# A nanobody against a sigma-70 family RNA polymerase sigma factor

The starting design is a nanobody with this sequence: QVQLVESGGGLVQPGGSLRLSCAASGRIPEGSVINWVRQPPGKGLEWVSGITWSTPAIVYADSVEGRFTIIRDNDKKMVYLQMTSLKTEDTAVYYCAKDPFFGEPSRPDHWSEGQGTQVTVSS

It sits against helices of its target, a sigma-70 family RNA polymerase sigma factor: MNNVCEDQVFSSIFRANSKTIFNYIYYKFGNEEKASDAVQEAFVKLWENCEKVLPEKAKSYLYTVANNLYLNVIKAEKVRLKYAKPTLEHSNESPEFLLEEKEYKAKLDKALNDLPENQRITFLLNRIDGKKYAEIAEMEGVSVKAIEKRMHLALKRLREQIDGI

Computed backbone of the complex, before any changes:
């Protein structure tokens, strides 16, 4: 198989990557609807260009397309996008506990928003999505050492603002 | 905004076959996933299979792979679930839903909003 035009190959790529690409874009946009639209468009473009893309290059192609869509939206809006919070399950907890959780989430949101984008995205991919540094390096098109540095700086900055992180 | 309506359920014997239909009202966006999910009696929702609307991706849950076939007809705005070699464990209410992913609802209450269609596999 030298491209992604076979249905089984495309299906495998979609299954393996669609959630991760959604989370990646959601962390950049802070908007679920825009992230969903970007995922949809990235896979449509992969399919439209399936003869030109090797299966082992499909992941990086998808991230490139999704990132370009993100950059175009930022240019058009000229607005700092709010980072996306990880989804937390609600519970039958007391109102006082829910308020304290809300205050902690607000501090975390602010601290994450204050990070440079590359550090914020790296932190979220590793700590929320469980991606290893090597995978994040491939996603971002940088060295593993660059990811290690981003993670180090992110944790240093977050620990200065958030106890227990 | 699209609404999906399930039909085609019924009573069948073990080993039998049945085809479920999912009819869309309105336009389904490119790249959408149409998922089939089911709720067995007294149990939670279980994802069964999904198909992308405008690209060729199809995925099945392990429990139904080889026995069920998901099919789309874009011109008729239909998605079907062809079920064969049915087992009593396949007894459930079946729902279809539009999502951005296989196997994960876009919203928590999304998968059970319709009436569903009952499949009962029984001697």
């Amino acid at each position: 198989m030298n491209n992604v035009c076979e249905d089984q190959v495309f299906s495998s790529i979609f299954r393996a990557n669609s959630k991760t690409i959604f989370n990646y874009i959601y962390y950049k946009f802070g908007n679920e609807e825009k992230a969903s639209d970007a995922v949809q468009e990235a896979f449509v473009k992969l399919w439209e260009n399936c003869e030109k893309v090797l299966p082992e290059k499909a992941k990086s192609y998808l991230y490139t397309v999704a990132n370009n869509l993100y950059l175009n939206v930022i240019k058009a809006e000229k607005v700092r996008l709010k980072y996306a919070k990880p989804t937390l399950e609600h519970s039958n907890e007391s109102p006082e506990f829910l308020l304290e959780e809300k205050e902690y989430k607000a501090k975390l949101d602010k601290a994450l928003n204050d990070l440079p984008e590359n550090q914020r995205i790296t932190f979220l991919l590793n700590r929320i999505d469980g991606k290893k540094y090597a995978e994040i390096a491939e996603m971002e098109g940088v060295s593993v050492k660059a990811i290690e540095k981003r993670m180090h700086l992110a944790l240093k900055r977050l620990r200065e603002q958030i106890d227990g992180i | 905004q699209v609404q999906l309506v399930e039909s085609g359920g019924g009573l069948v014997q073990p080993g039998g076959s049945l085809r479920l239909s999912c009819a869309a009202s309105g336009r389904i966006p490119e790249g959408s996933v149409i998922n089939w999910v089911r709720q067995p009696p007294g149990k939670g929702l279980e994802w069964v299979s999904g198909i992308t609307w405008s690209t060729p991706a199809i995925v099945y849950a392990d429990s139904v792979e080889g026995r069920f076939t998901i099919i789309r007809d874009n011109d008729k705005k239909m998605v079907y679930l062809q079920m064969t070699s049915l087992k009593t464990e396949d007894t459930a209410v079946y729902y279809c839903a539009k999502d951005p992913f296989f196997g994960e609802p876009s919203r928590p209450d999304h998968w059970s909003e319709g009436q569903g269609t009952q499949v009962t596999v029984s001697s």

Numbering runs sequentially along each chain, without an antibody scheme. Binder Thr55, Pro56 and Ala57 cover a largely hydrophobic patch around target Phe10, while binder Val33, Thr52 and Phe102 gather around target Phe14. Binder Phe101 lies further along, by target Phe22.

The structures and binding effects described here are computed predictions, not experimental results. Each step mutates the baseline, the best design so far, and is compared with it.

Step 1. Binder Thr52, which rests against target Phe14, is mutated to Tyr. The variant ranks lower, and the starting design remains the baseline. No reliable placement on the target emerges, so contacts cannot explain the loss, though the ring may need more room than threonine does.

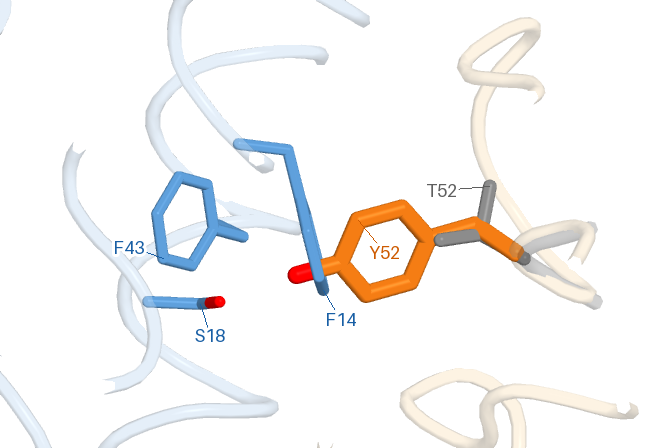
Thr52 to Tyr, overlaid on the baseline pose, with the old side chain gray, the new one orange, and target Phe14, Ser18 and Phe43 blue. Here and below, any dashes link polar atoms that lie close in one sampled model; the discussion ignores those that don't recur across predictions.

Step 2. Binder Thr55 to Leu changes a residue touching target Phe10, Val44 and Trp47. Predicted binding is much stronger, and this becomes the baseline. Leucine keeps those neighbors and adds target Phe43, probably because a longer, nonpolar side chain fills this greasy patch better. Elsewhere, binder Pro100 meets target Phe22, and binder Ser106 and Arg107 reach target Glu32.

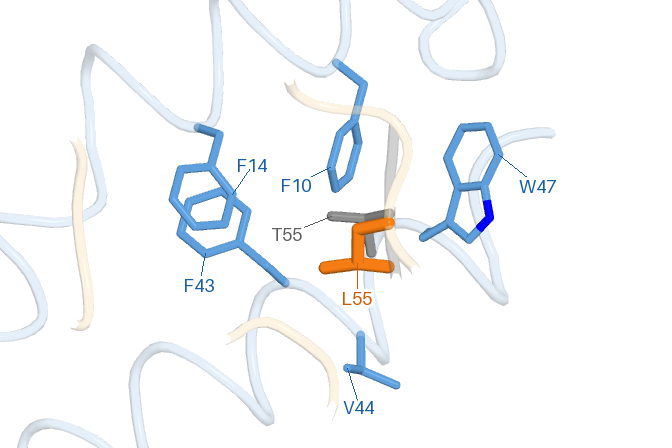
Thr55 to Leu among target Phe10, Phe14, Phe43, Val44 and Trp47.

Step 3. Binder Gly31, which only grazes target Phe14, Gln40 and Val44, is mutated to Arg. The variant comes out behind in the prediction and is dropped. Arginine leans on target Gln40, but binder Pro100, Glu104 and Ser106 lose their links to target Phe22, Lys19 and Glu32, respectively. Accommodating a long side chain here may disturb the neighboring loop.

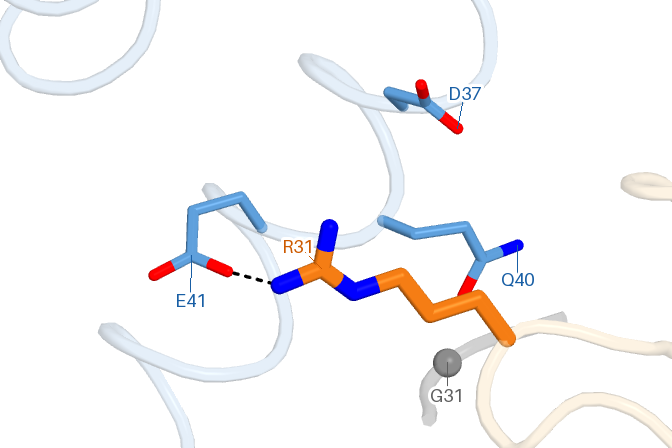
Gly31 to Arg beside target Asp37, Gln40 and Glu41.

Step 4. Binder Thr52 to Phe alters the contact with target Phe14. Predicted binding is much weaker, so threonine stays. The ring touches target Phe14 and Phe43, but the nanobody moves: its Val33 leaves target Phe14, and its Phe101 leaves target Ser18 and Lys19. Together with the tyrosine result, this suggests too little space for an aromatic ring.

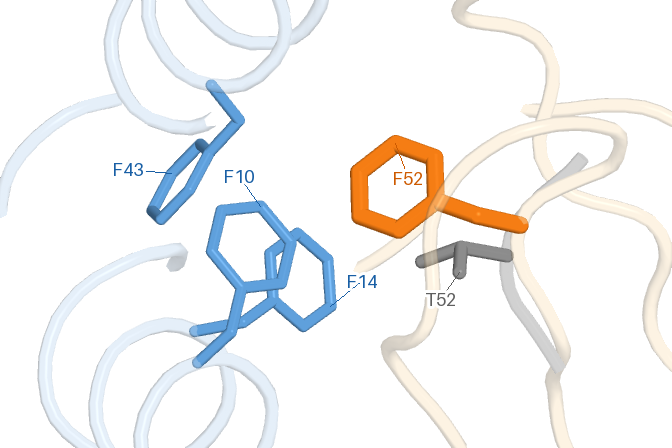
Thr52 to Phe with target Phe10, Phe14 and Phe43.

Step 5. Two binder mutations come together, Pro56 to Leu and Ser106 to Val. The proline nestles against target Asp7, Phe10 and Trp47, and the serine hydrogen-bonds to target Glu32. The pair ranks far lower and is discarded. The modelled arrangement is too uncertain to interpret; losing either proline's rigidity or serine's hydroxyl could be responsible.

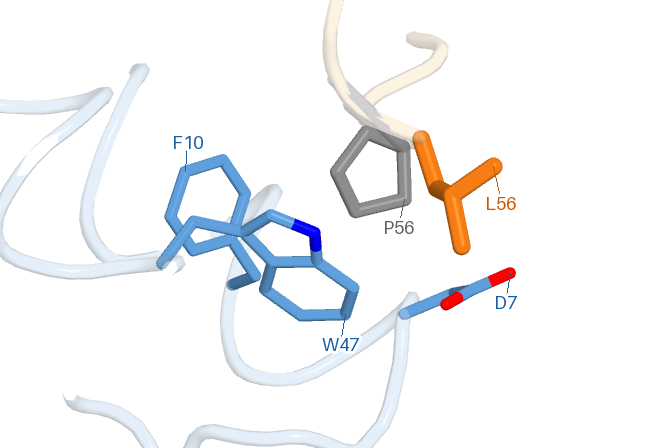
Pro56 to Leu, overlaid on the baseline pose, near target Asp7, Phe10 and Trp47.

Step 6. Binder Pro56 to Asp is paired with Phe102 to Trp. The proline touches target Asp7, Phe10 and Trp47, and the phenylalanine touches target Phe14 and Arg15. Predicted binding is greatly reduced, and the baseline holds. With no dependable pose, causes are conjecture: aspartate might repel target Asp7, or tryptophan might be too bulky.

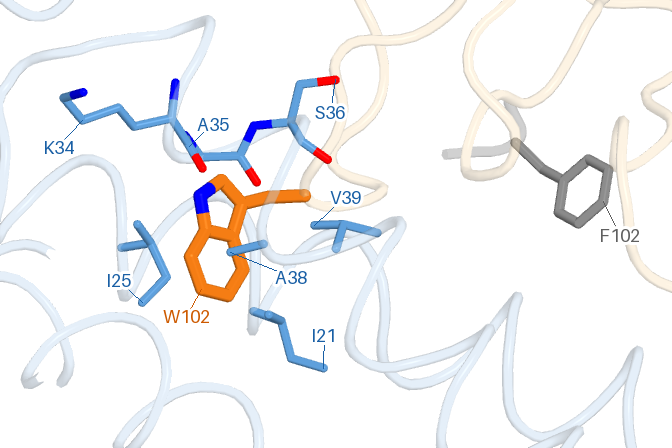
Phe102 to Trp, overlaid on the baseline pose, with target residues including Ile21, Ile25, Ser36 and Val39.

Step 7. Binder Pro29 to Leu and Ser32 to Leu both concern target Gln40, which the proline brushes and the serine hydrogen-bonds to. The variant comes out ahead in the prediction, and both mutations join the baseline. Both leucines press against Gln40, and Leu32 hydrogen-bonds to it through the backbone, although binder Glu104 loses its salt bridge to target Lys19. Fuller packing around the glutamine plausibly helps, but neither leucine can be credited alone.

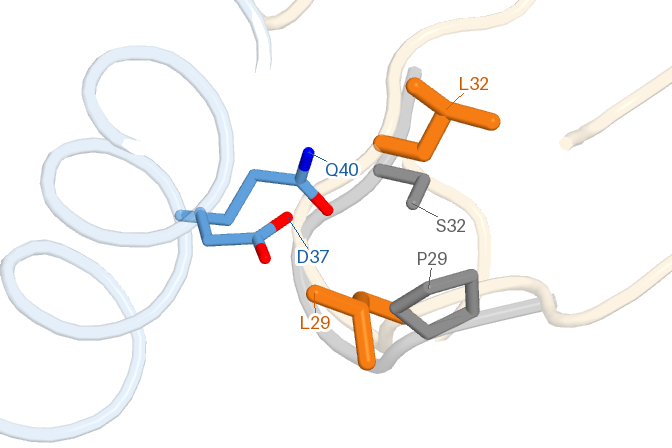
Ser32 to Leu and Pro29 to Leu beside target Asp37 and Gln40.

Step 8. Binder Pro56 to Ala accompanies Arg107 to Lys. The proline now has a backbone hydrogen bond to target Ser11 alongside its packing, and the arginine forms a salt bridge with target Glu32. The combination is predicted to diminish binding sharply and is not kept. No trustworthy contacts are available. Lysine preserves the charge, which casts suspicion on alanine, though arginine's shape could also matter.

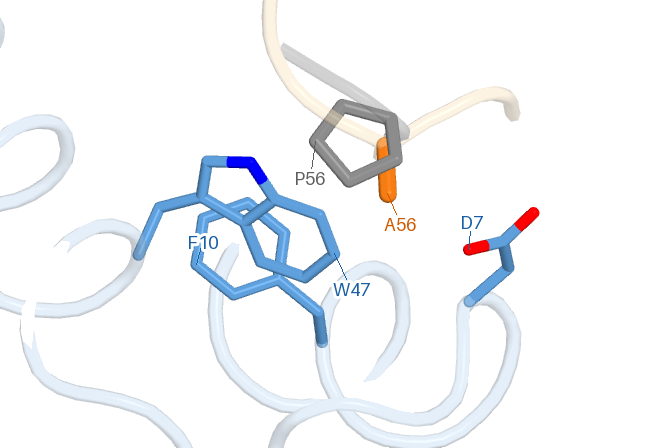
Pro56 to Ala with target Asp7, Phe10 and Trp47.

Step 9. The binder mutations are Leu29 to Gly and Pro100 to Leu. Leu29 touches target Gln40, while Pro100 touches target Phe22, Ser36 and Val39. Predicted binding is essentially unchanged, so the baseline stays. Glycine hardly reaches Gln40, but Leu100 trades Val39 for it, and binder Gly31 gains a backbone hydrogen bond to it. Either both mutations matter little or their effects cancel.

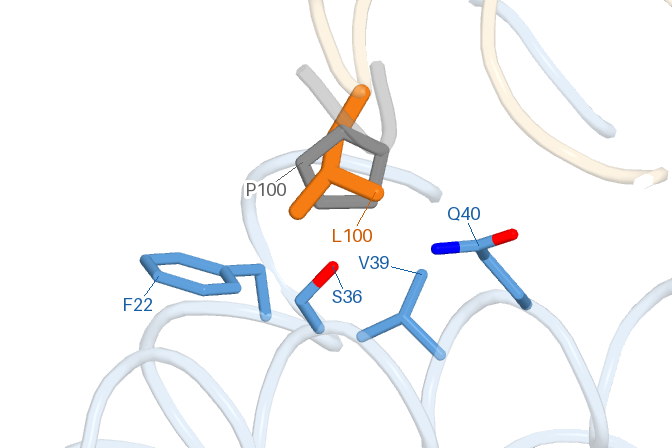
Pro100 to Leu among target Phe22, Ser36, Val39 and Gln40.

Step 10. Binder Ile58, which makes a backbone hydrogen bond to target Ser11, is mutated to Gln. The variant ranks about level with the baseline and is not adopted. The same bond persists, probably because it does not depend on the side chain at position 58.

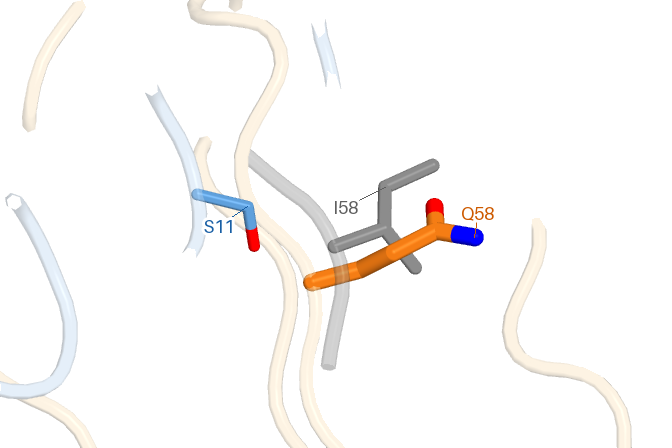
Ile58 to Gln beside target Ser11.

Step 11. Binder Leu32 to Ser is combined with Pro56 to Ala. The leucine engages target Gln40, and the proline engages target Asp7, Phe10, Ser11 and Trp47. This variant falls far behind in the prediction and is set aside. Its placement is unresolved. Since earlier designs sit on the target with Ser32, and Ala56 also appears in step 8, losing proline is the likelier cause.

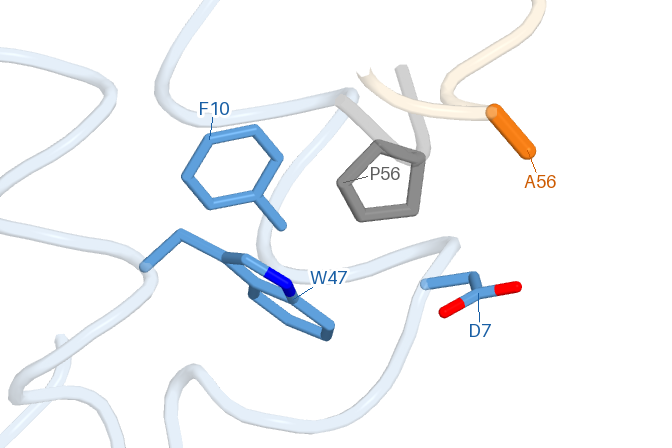
Pro56 to Ala, overlaid on the baseline pose, near target Asp7, Phe10 and Trp47.

Step 12. Binder Gly31 to Glu adds a side chain where glycine skims target Phe14, Gln40 and Val44. Predicted binding is weaker, so glycine remains. Glutamate finds no consistent partner. Binder Leu29 leaves target Gln40, and binder Leu32 loses its hydrogen bond there while meeting target Phe14 and Val39. As both charges fare poorly at position 31, glycine's small size or backbone freedom may be what counts.

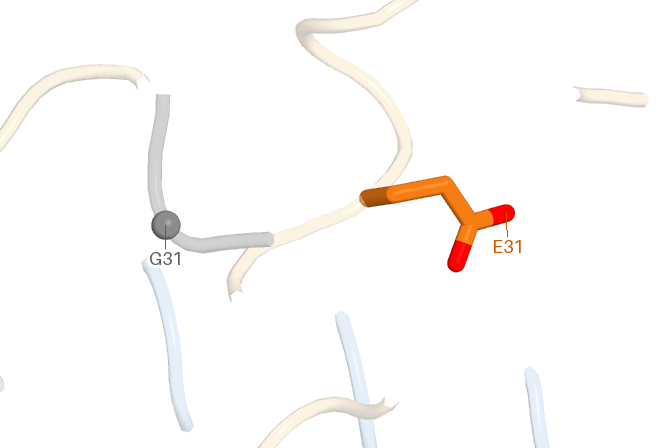
Gly31 to Glu, with the old binder overlaid on the new pose and no target residue near enough to draw.

Step 13. Binder Phe101, lying across target Ser18, Lys19 and Phe22, is mutated to Asp. The variant ranks far lower and is rejected. Aspartate retains only Lys19, while binder Leu29 and Leu32 lose their packing against target Gln40, and binder Pro100 leaves target Val39. A short, charged group apparently cannot replace the ring's broad surface, even beside a lysine.

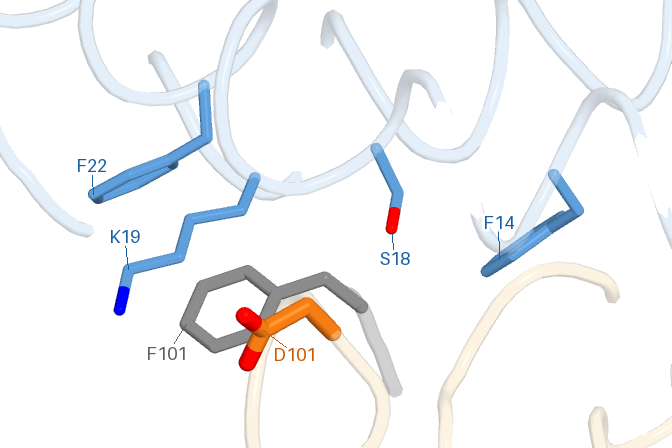
Phe101 to Asp with target Phe14, Ser18, Lys19 and Phe22.

Step 14. Binder Thr52 to Val comes with Pro100 to Ser. The threonine touches target Phe14, and the proline touches target Phe22, Ser36 and Val39. Predicted binding is reduced, leaving the baseline in place. Valine still meets Phe14, while serine hydrogen-bonds to Ser36 and keeps Val39 but loses Phe22. Binder Leu32 also parts from target Gln40. Lost packing may outweigh the new bond, but the two mutations cannot be separated.

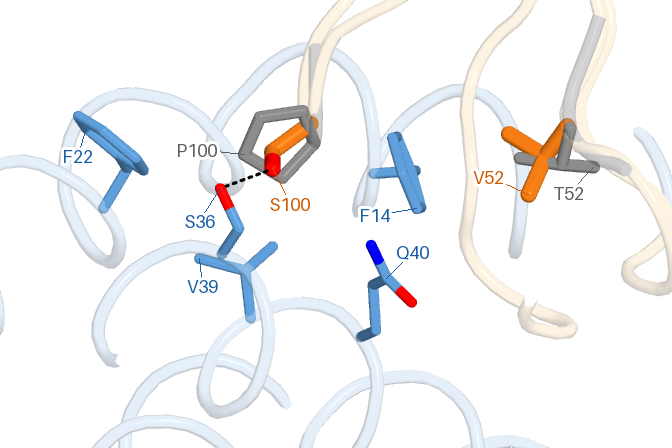
Pro100 to Ser and Thr52 to Val with target Phe14, Phe22, Ser36, Val39 and Gln40.

Step 15. Binder Pro56 to His is tried with Ser106 to Tyr. The proline contacts target Asp7, Phe10, Ser11 and Trp47, whereas the serine now has no regular partner. The pair comes out far behind in the prediction and is dropped. Histidine hydrogen-bonds to Asp7 but loses Phe10, and tyrosine reaches target His90. Binder Leu32 and Pro100 lose packing against target Gln40 and Val39, respectively, so the new contacts seem to cost overall fit.

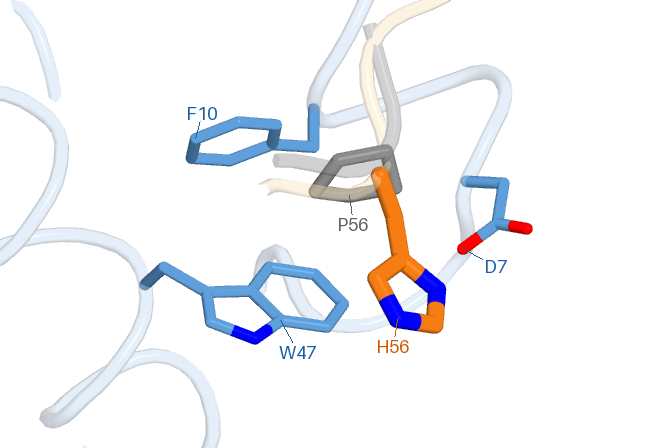
Pro56 to His beside target Asp7, Phe10 and Trp47.

Step 16. Binder Pro56 to Thr and Ser106 to Lys replace the proline beside target Asp7, Phe10 and Trp47 and the unpartnered serine. Predicted binding is far weaker, and neither mutation is kept. The nanobody has no well-defined position from which to read a cause, though the result fits the other proline replacements.

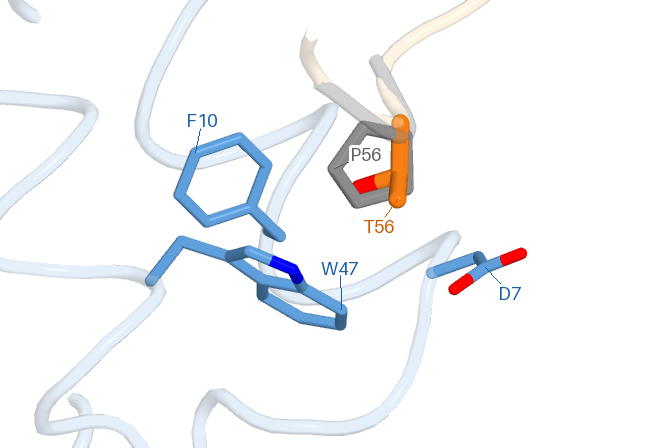
Pro56 to Thr, overlaid on the baseline pose, near target Asp7, Phe10 and Trp47.

The best design overall comes from step 7 and carries Pro29 to Leu, Ser32 to Leu and Thr55 to Leu. It ranks far higher than the start, and its interface is predicted with moderate confidence.

Its sequence is: QVQLVESGGGLVQPGGSLRLSCAASGRILEGLVINWVRQPPGKGLEWVSGITWSLPAIVYADSVEGRFTIIRDNDKKMVYLQMTSLKTEDTAVYYCAKDPFFGEPSRPDHWSEGQGTQVTVSS

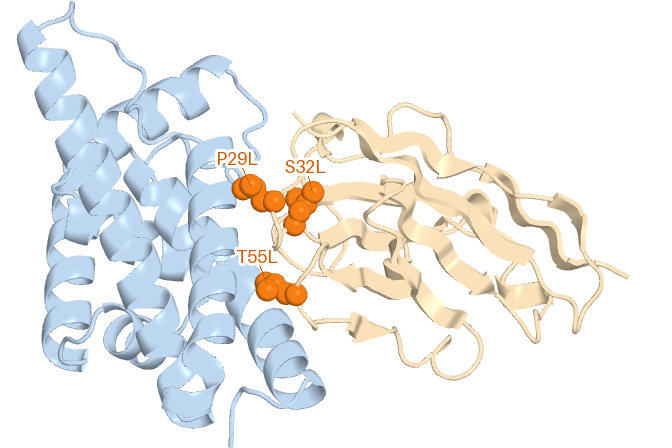
The whole final complex, with the target pale blue, the binder pale orange and side chains that differ from the start as orange spheres.

Against this target, the predictions favor nonpolar side chains fitted to its aromatic helical surface. The clearest cases are leucine at binder position 55, against target Phe10, Phe43, Val44 and Trp47, and phenylalanine at 101, against target Ser18, Lys19 and Phe22. Leucines at binder positions 29 and 32 are favored as a pair around target Gln40, although 29 may be dispensable. At binder position 100, proline or perhaps leucine maintains contact with target Phe22.

The predictions also favor keeping binder Gly31, a compact Thr52 against target Phe14, and Pro56. Every variant lacking that proline ranks far lower, though each carries a second mutation. Binder position 58 tolerates glutamine. The changes to avoid in the binder are aromatic rings at 52, long charged side chains at 31, and aspartate at 101.